Side-chain preferences of a minibinder against calmodulin-like protein 1

The target was calmodulin-like protein 1 from seed plants, a member of the EF-hand family of calcium-binding proteins. Its site spanned both lobes and the linker between them, with hydrophobic patches bordered by glutamates. The binder was a 73-residue, three-helix miniprotein.

Target sequence: MAEQLTEEQIAFFKEAFSLFDKDGDGCITTKELGTIMRSLGQNPSEAELRDMISEVDADQNGTIDFLEFLNLMTRKIKDADSEEELMEAFKVFDKDSNGFISAQELRHVMANLGEKLTDEEVDEMIREADIDGDGQVDYQEFVQMMLNK

Starting binder sequence: RRISPRDYVRLLLIYERAAEVAGDDEEILKEVFFRALRVYHLAVQDEDVDEEVKERYKRLLERLRRRIREAQQ

This is the structural model for those sequences.
Amino acid sequence: MAEQLTEEQIAFFKEAFSLFDKDGDGCITTKELGTIMRSLGQNPSEAELRDMISEVDADQNGTIDFLEFLNLMTRKIKDADSEEELMEAFKVFDKDSNGFISAQELRHVMANLGEKLTDEEVDEMIREADIDGDGQVDYQEFVQMMLNK
Amino acid sequence: RRISPRDYVRLLLIYERAAEVAGDDEEILKEVFFRALRVYHLAVQDEDVDEEVKERYKRLLERLRRRIREAQQ
Repeated sequence: MAEQLTEEQIAFFKEAFSLFDKDGDGCITTKELGTIMRSLGQNPSEAELRDMISEVDADQNGTIDFLEFLNLMTRKIKDADSEEELMEAFKVFDKDSNGFISAQELRHVMANLGEKLTDEEVDEMIREADIDGDGQVDYQEFVQMMLNK
Repeated sequence: RRISPRDYVRLLLIYERAAEVAGDDEEILKEVFFRALRVYHLAVQDEDVDEEVKERYKRLLERLRRRIREAQQ
């Protein structure tokens, strides 16, 4: 019951699947599953990926189809906490994967949040997180400050 | 700490901003789409999250899907 997906959720999962099923054969490989899982904020080892596939691969052909993908995604996606998910969201702005986001971009994000924080309060948080004063903000520390407000 | 209804709203707004910054960059659009999809799946299962918030996630995902397809031509 709680695991039932709406038609719209199914459509979105189909789109995710299709972005990696470039052959159009309705199946994805361990490599493609790994890429999807990493895009979803997970980092399974190759052995873990093989175990995931073996658990759902009724045909034992070393690939998964869309229905098996759905089963895996709905069963294996762990509940995340606020800190982890906010960190993952800010990673989109960190193209170099160095743990930092520009202060300018961070101000734009915070202005859109409509929080009770004033521009002055946001600037203070940015100054605290910008240890070197170089305009690059450690967003892990910034997320922790957000959660404490 | 579990994702609160307030944090689901924060995540939605962050991903909406990320989509704006992405422009037509297919790889960034895909990344935002997959990340927002994960959060949407969690939000739909949470009875404390407003239906309006769930609907906004759905609309964001729909816009991203269209933009990705357009970028792929």

In the starting model, binder helix 1 lay against the target's C-terminal lobe, around Ala89, Phe90 and Phe93. Helices 2 and 3 covered the target's N-terminal lobe, around Phe12, Phe13, Leu19 and Phe20. All structures were computed, and the effect of each mutation was inferred from those predictions rather than measured. Every mutation below was in the binder, and each variant was built on and compared with the template, meaning the best design up to that point.

The first variant, p.Leu13Tyr with p.Leu42Asn and p.Leu61Trp, was predicted to be tolerated, with no net change. In helix 1, Tyr13 extended the leucine's contact with target Leu113 to the neighboring Asn112 and Gly114. In helix 2, Asn42 hydrogen-bonded to the backbone of target Ile77, and in helix 3, Trp61 reached target Glu15 as well as Phe12. However, binder Arg69 lost its salt bridge to that glutamate, so gains and losses may have canceled. The starting design remained the template.

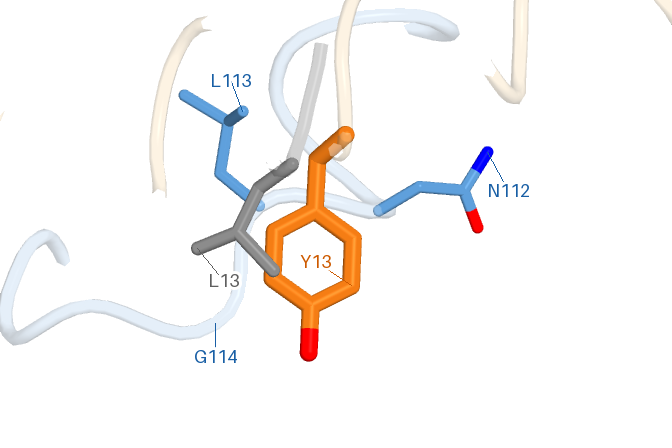
The p.Leu13Tyr mutation beside target Asn112, Leu113 and Gly114, with the old side chain in gray, the new one in orange and target residues in blue. The close-ups each come from a single predicted structure, whose polar contacts are dashed; some don't hold up in repeat predictions, and the text doesn't count them.

Combining p.Leu37Asp and p.Lys58Gln was predicted to be severely damaging, and the pair was discarded. Leu37 in helix 2 had rested on target Phe12 and Phe13, while Lys58 in helix 3 had lain against Phe12 and formed a salt bridge with target Glu8. The variant could not be placed reliably on the target. Burying a carboxylate against aromatic rings is costly, which made Asp37 the likelier cause, although removing the lysine's charge could have contributed.

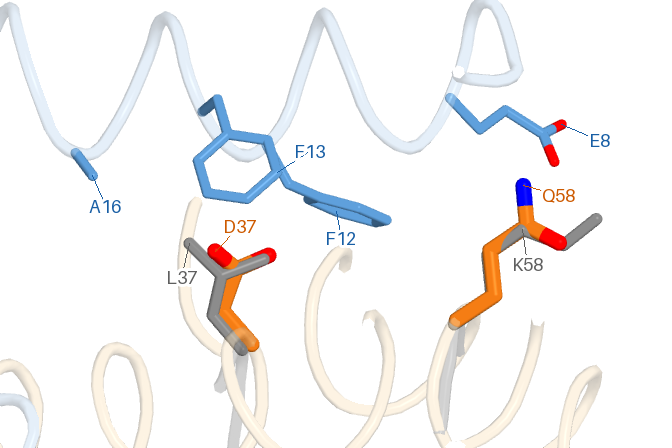
The p.Leu37Asp and p.Lys58Gln mutations, overlaid on the template's pose, near target Glu8, Phe12, Phe13 and Ala16.

Together, p.Ser4Tyr, p.Ile14Glu and p.Leu42Phe were predicted to destabilize the complex greatly. No dependable binding arrangement emerged, and the template was kept. Ser4, in the binder's opening loop, and Leu42 had only grazed the target, whereas Ile14 in helix 1 had nestled among target Ala89, Phe90 and Phe93. A charge in that hydrophobic pocket was the most plausible problem, though the two new aromatic rings were not tested separately.

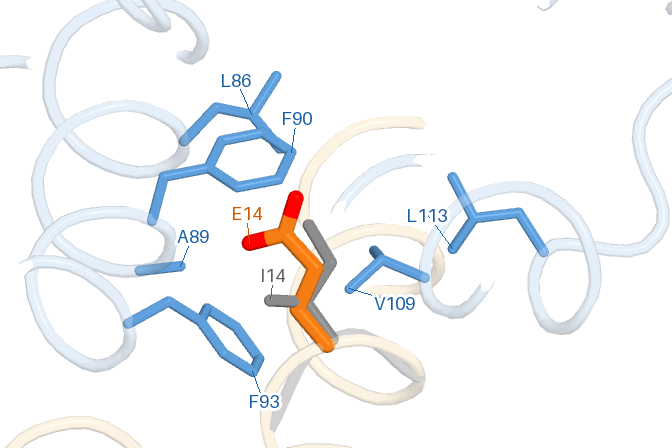
The p.Ile14Glu mutation, overlaid on the template's pose, among target Ala89, Phe90, Phe93 and Val109.

The pairing of p.Arg35Lys and p.Arg65Ser was predicted to be advantageous. Lys35 in helix 2 kept the arginine's salt bridge to target Glu88 and its hydrogen bond to that residue's backbone, and also touched target Ser39, thereby spanning the lobes. In helix 3, Ser65 added a hydrogen bond to target Glu15, against which the arginine had merely rested. Binder Arg38, His41 and Leu42 also settled onto target Ile77. The smaller side chains may have allowed a closer fit, and both were carried into the new template.

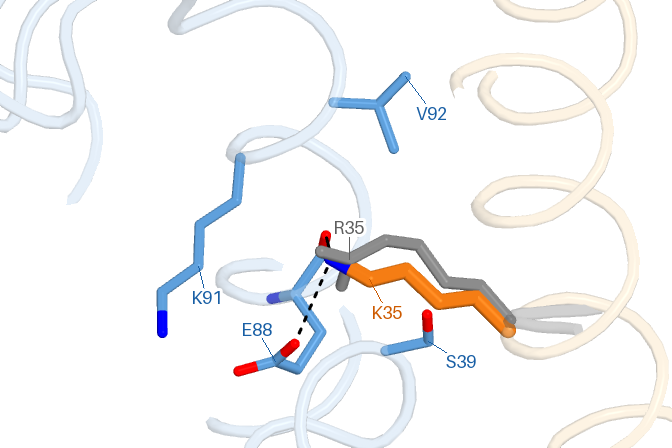
The p.Arg35Lys mutation with target Ser39, Glu88, Lys91 and Val92.

A variant carrying p.Asp7Ser, p.Leu42Val and p.Ile68Val was predicted to be neutral and was not adopted. Ser7 in helix 1 preserved the aspartate's hydrogen bond to target Ser82, and Val68 in helix 3 still reached target Leu19. The shorter Val42 gave up the contact with target Ile77, which suggested that this contact was dispensable.

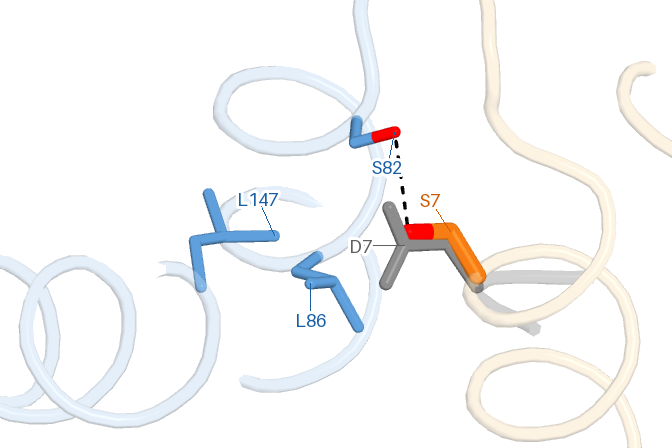
The p.Asp7Ser mutation near target Ser82, Leu86 and Leu147.

Likewise, p.Arg2Thr with p.Glu31Met was predicted to be tolerated, leaving the template unchanged. Loop position 2 only brushed the region around target Ser82 with either side chain. In helix 2, Met31 leaned on target Val92 as the glutamate had, so a more hydrophobic residue found no new partner there.

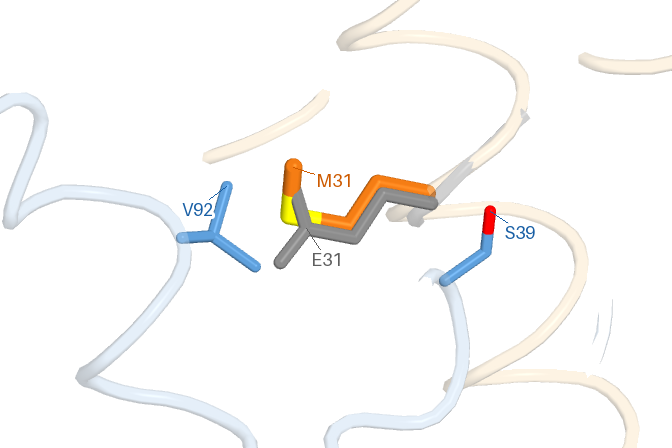
The p.Glu31Met mutation between target Ser39 and Val92.

Introducing p.Ala18Leu and p.Val39Tyr was predicted to be damaging, and neither was retained. Leu18 in helix 1 touched the same target residues as the alanine, Val92 and Phe93. Tyr39 in helix 2 hydrogen-bonded to target Glu85, which the valine had hardly reached. Meanwhile, binder Ile14 lost contact with target Phe93, and binder Arg10 no longer lay against target Glu115. The added bulk at either position may have nudged helix 1 out of its seat.

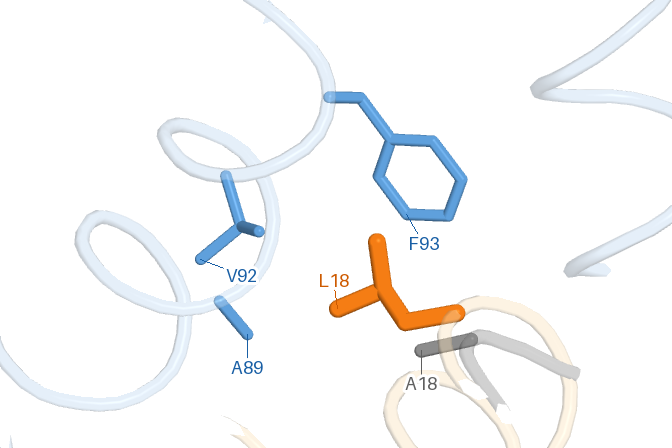
The p.Ala18Leu mutation facing target Ala89, Val92 and Phe93.

The combination of p.Leu11Gln, p.Leu61Phe and p.Gln72Glu was predicted to destabilize the complex and was set aside. Gln11 in helix 1 stayed against target Glu85 and Leu86, but offered a polar amide where there had been hydrocarbon. Phe61 remained on target Phe12, although binder Tyr40 lost touch with that ring. Glu72, at the end of helix 3, stayed peripheral. Since the larger tryptophan had been accommodated at position 61, poorer hydrophobic packing at position 11 was a reasonable, unconfirmed explanation.

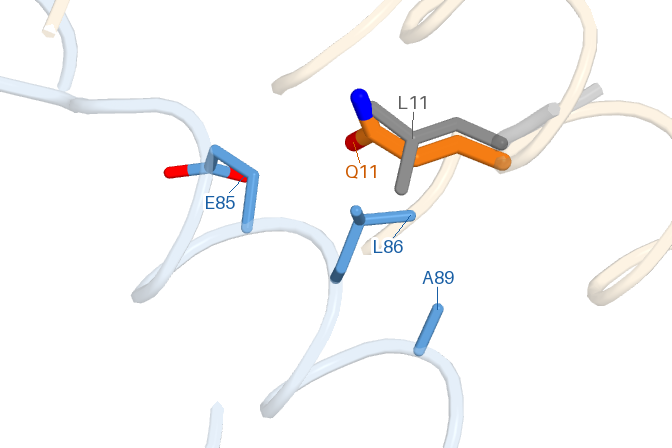
The p.Leu11Gln mutation against target Glu85, Leu86 and Ala89.

In helix 2, p.Arg38His, p.Leu42Arg and p.Gln45Glu were predicted to be tolerated without benefit, so the template stood. His38 kept the contact with target Leu40 but exchanged the salt bridge to target Glu85 for a hydrogen bond. Arg42 left target Ile77, took over that salt bridge and bonded to the backbone of target Ala80. Glu45, replacing a residue with no lasting contact, came near the like-charged target Glu3. The net effect resembled a relocation of positive charge along the helix.

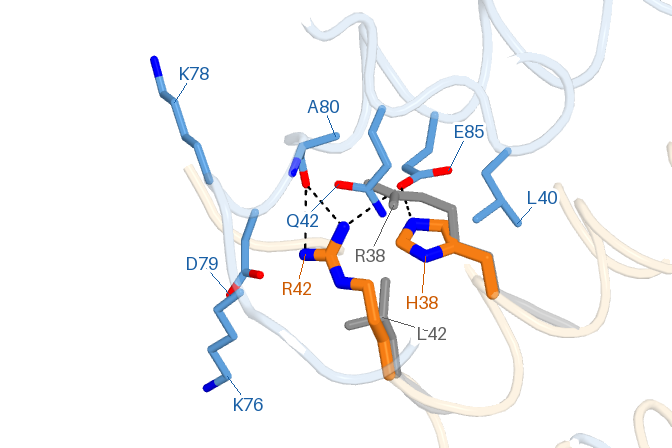
The p.Arg38His and p.Leu42Arg mutations near target Leu40, Asp79, Ala80 and Glu85.

Also in helix 2, p.Phe34Met with p.Tyr40Trp was predicted to stabilize the complex. Met34 retained the phenylalanine's contacts with target Ala16, Phe20 and Leu40, and touched Ser39 instead of Ile36. Trp40 spread across target Glu8, Gln9 and Phe12, where the tyrosine had covered only Phe12. Binder Val21 and Lys30 also gained contacts, with target Phe93 and Phe20 respectively. A flexible side chain in the pocket and a broader ring at its edge may both have helped, and this variant became the template.

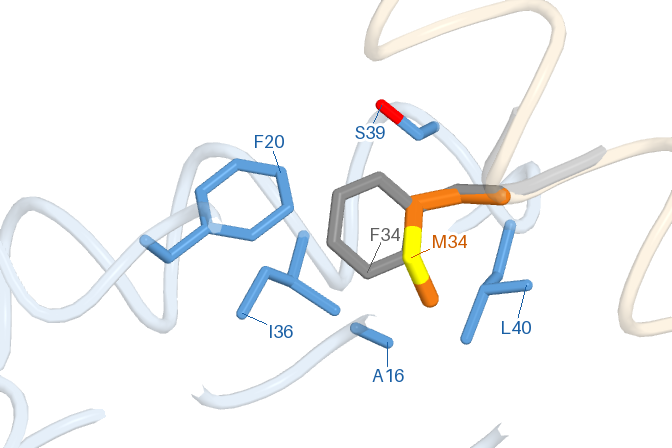
The p.Phe34Met mutation among target Ala16, Phe20, Ile36, Ser39 and Leu40.

The next variant, p.Tyr15Met with p.Met34Ser, was predicted to be damaging and was dropped. Tyr15 in helix 1 had lain on target Ala89, which the methionine scarcely touched. Ser34 kept hold of target Leu40 but lost Ala16, Phe20 and Ser39. A small polar residue probably left this hydrophobic pocket underfilled, though both mutations reduced packing.

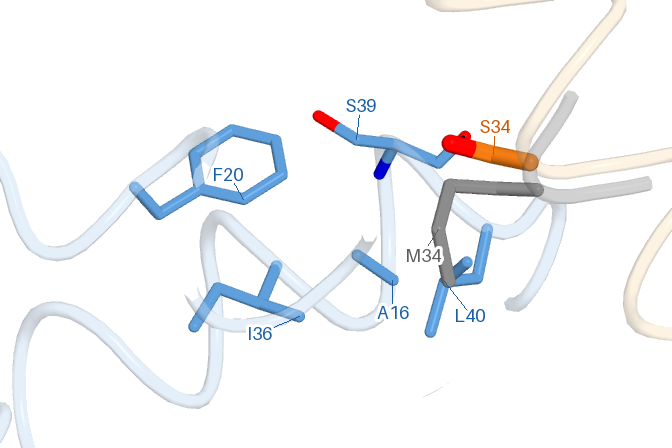
The p.Met34Ser mutation with target Ala16, Phe20, Ser39 and Leu40.

Making p.Leu13Gln and p.Arg38Glu together was predicted to be tolerated, and the template did not change. Gln13 still rested on target Leu113. Glu38 remained against target Leu40 and Ile77, but replaced the salt bridge to target Glu85 with a like-charge pairing. That even a charge reversal was absorbed implied that this bridge contributed little.

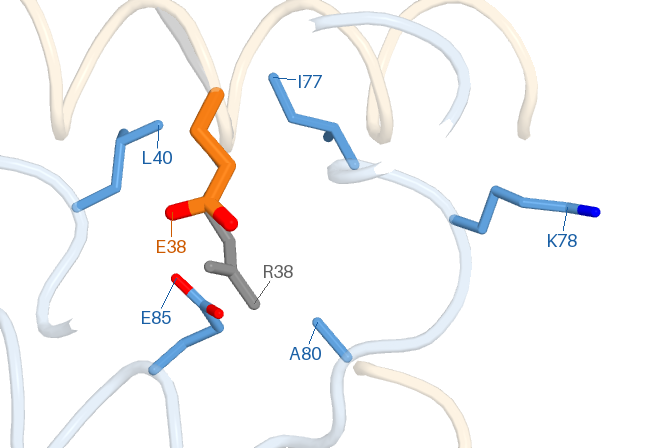
The p.Arg38Glu mutation near target Leu40, Ile77 and Glu85.

The set of p.Ile14Thr, p.Arg38Ile and p.Leu61Asp was predicted to be highly damaging and was rejected. Thr14 still touched target Ala89 and Phe93 but no longer reached Phe90. Ile38 lay against target Met73 and Ile77, giving up Leu40 and Glu85, and Asp61 put a carboxylate on target Phe12. Position 38 had already accepted very different residues, so polarity at the hydrophobic positions 14 and 61 seemed the stronger explanation.

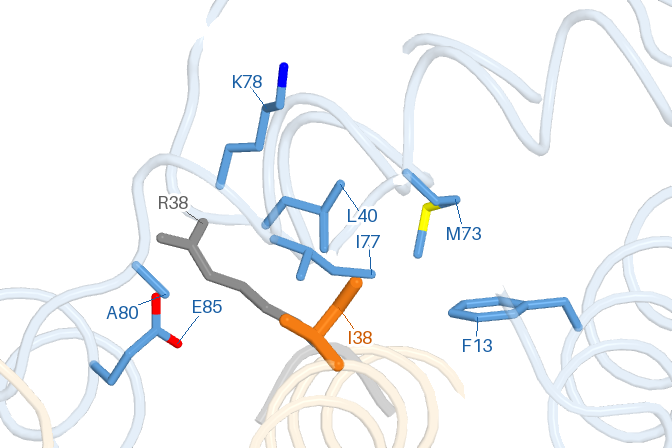
The p.Arg38Ile mutation with target Leu40, Met73, Ile77 and Glu85.

In helix 3, p.Lys58Tyr with p.Arg69His was predicted to destabilize the complex, and the template was retained. Tyr58 stayed on target Phe12 but could not replace the salt bridge to target Glu8. Arg69 had paired with target Glu15, hydrogen-bonded to Ser18 and touched Leu19, whereas the shorter histidine made no consistent contact. This acidic target helix appeared to favor long, positively charged partners.

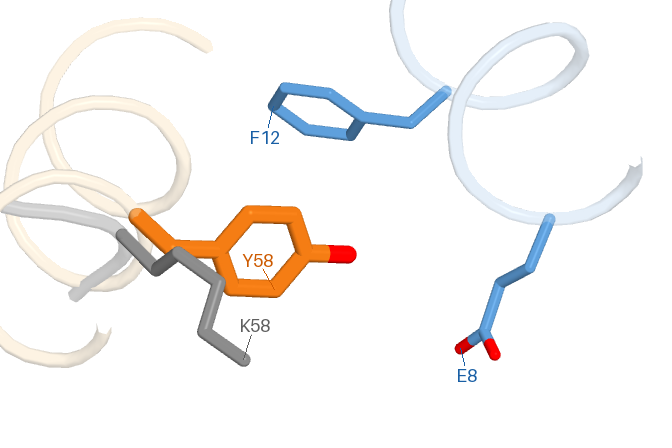
The p.Lys58Tyr mutation beside target Glu8 and Phe12.

A variant with p.Arg10Lys, p.Tyr15Met and p.Glu27His was predicted to be damaging and was not carried forward. Arg10 in helix 1 had linked target Glu115 and the backbone of Met146 through a salt bridge and a hydrogen bond. Lys10 only rested on target Leu113, suggesting that charge alone could not substitute for the branched guanidinium group. Met15 again withdrew from target Ala89 and may have shared the blame. Position 27 in helix 2 had little contact either way.

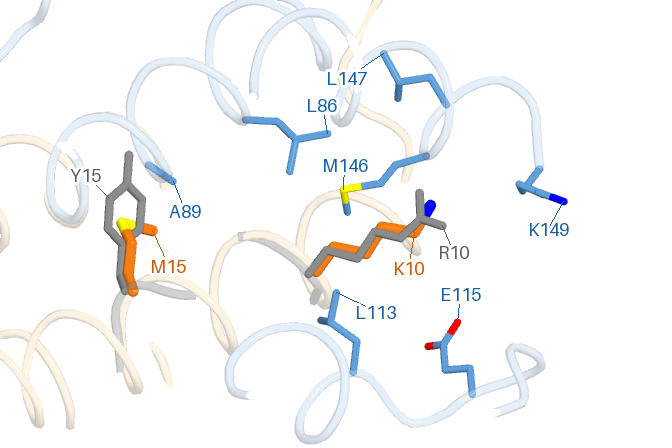
The p.Arg10Lys and p.Tyr15Met mutations with target Ala89, Leu113, Glu115 and Met146.

The pair p.Glu31Leu and p.Trp40Phe was predicted to be neutral, so the template stayed. Leu31 touched target Ser39 where the glutamate had touched Val92. Phe40 lost target Glu8 but still covered Gln9 and Phe12, so a smaller aromatic ring seemed adequate, at least alongside Leu31.

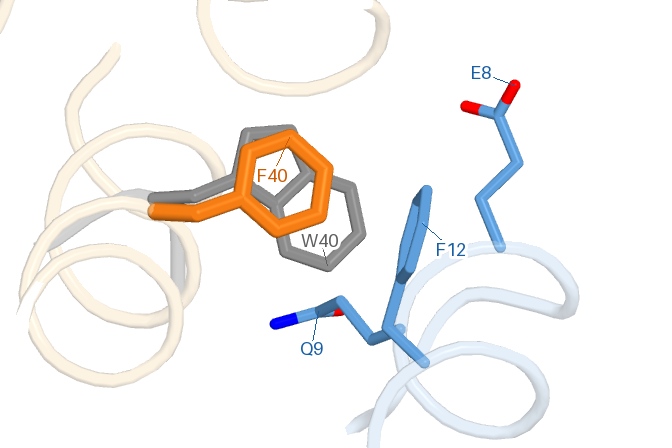
The p.Trp40Phe mutation against target Glu8, Gln9 and Phe12.

Combined, p.Asp7Asn, p.Leu13Lys and p.Glu62Arg were predicted to be advantageous. Asn7 kept the hydrogen bond to target Ser82 while shedding a negative charge. Lys13 still lay on target Leu113 and added a hydrogen bond to its backbone. In helix 3, Arg62 stayed on target Phe12 and formed a new salt bridge with target Glu8. Binder Arg17 did lose its hydrogen bond to target His108. Each mutation made the binder more positive, which plausibly suited the acidic target, and all three entered the template.

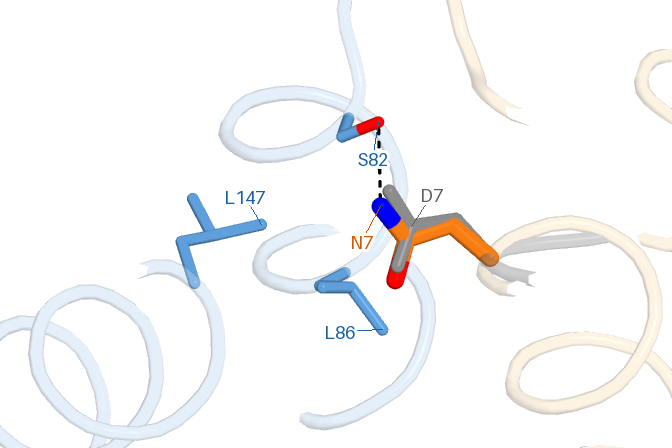
The p.Asp7Asn mutation near target Ser82, Leu86 and Leu147.

Pairing p.Trp40Arg with p.Ile68Phe was predicted to destabilize the complex, and neither was kept. Arg40 gained a salt bridge to target Glu8 and still touched Phe12, but lost Gln9, as did the hydrogen bond from binder His41. Phe68 rested on target Leu19 as the isoleucine had. With binder Lys58 and Arg62 already serving target Glu8, another cation may not have repaid the loss of an aromatic face, although crowding by Phe68 was also possible.

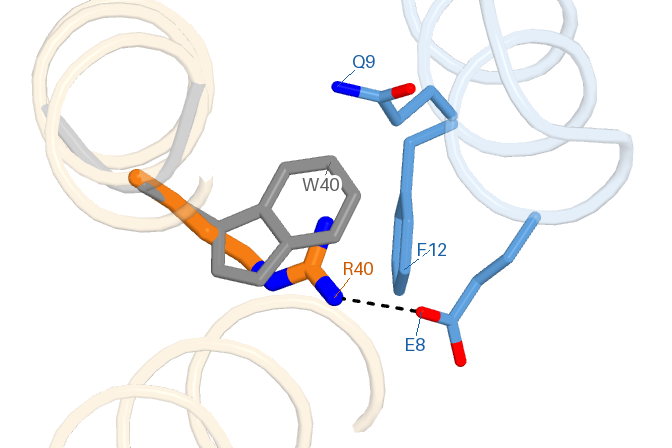
The p.Trp40Arg mutation with target Glu8, Gln9 and Phe12.

The best design overall carried p.Asp7Asn, p.Leu13Lys, p.Phe34Met, p.Arg35Lys, p.Tyr40Trp, p.Glu62Arg and p.Arg65Ser. It had a confidently modelled interface and was predicted to form a far more stable complex than the starting binder.

Final binder sequence: RRISPRNYVRLLKIYERAAEVAGDDEEILKEVFMKALRVWHLAVQDEDVDEEVKERYKRLLRRLSRRIREAQQ

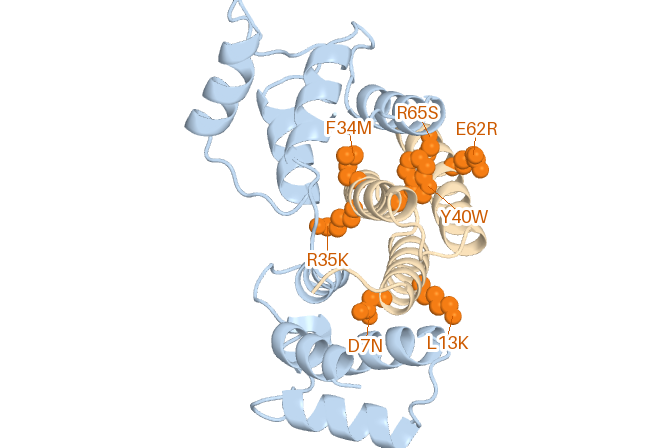
The final complex, with the target in pale blue, the binder in pale orange and side chains that differ from the start as orange spheres.

The predictions favored hydrophobic anchors in both lobes, although no mutation was tested alone. In the C-terminal lobe, binder Ile14 filled the pocket at target Ala89, Phe90 and Phe93, flanked by binder Leu11, Tyr15 and a small Ala18. In the N-terminal lobe, binder Met34 occupied the pocket at target Ala16 and Phe20, binder Leu37 met target Phe13, and an aromatic residue at 40 and a hydrophobic one at 61 covered target Phe12.

Around these anchors, the predictions favored cations that could reach target glutamates: binder Arg10 for Glu115, Lys35 for Glu88, Lys58 and Arg62 for Glu8, and Arg69 for Glu15, supported by binder Ser65. Binder positions 7, 13, 31, 38 and 42 accepted varied chemistry. The changes to avoid were acidic or small polar residues at the anchors, added bulk near the seat of helix 1, and loss of the long basic side chains at binder positions 10, 58 and 69.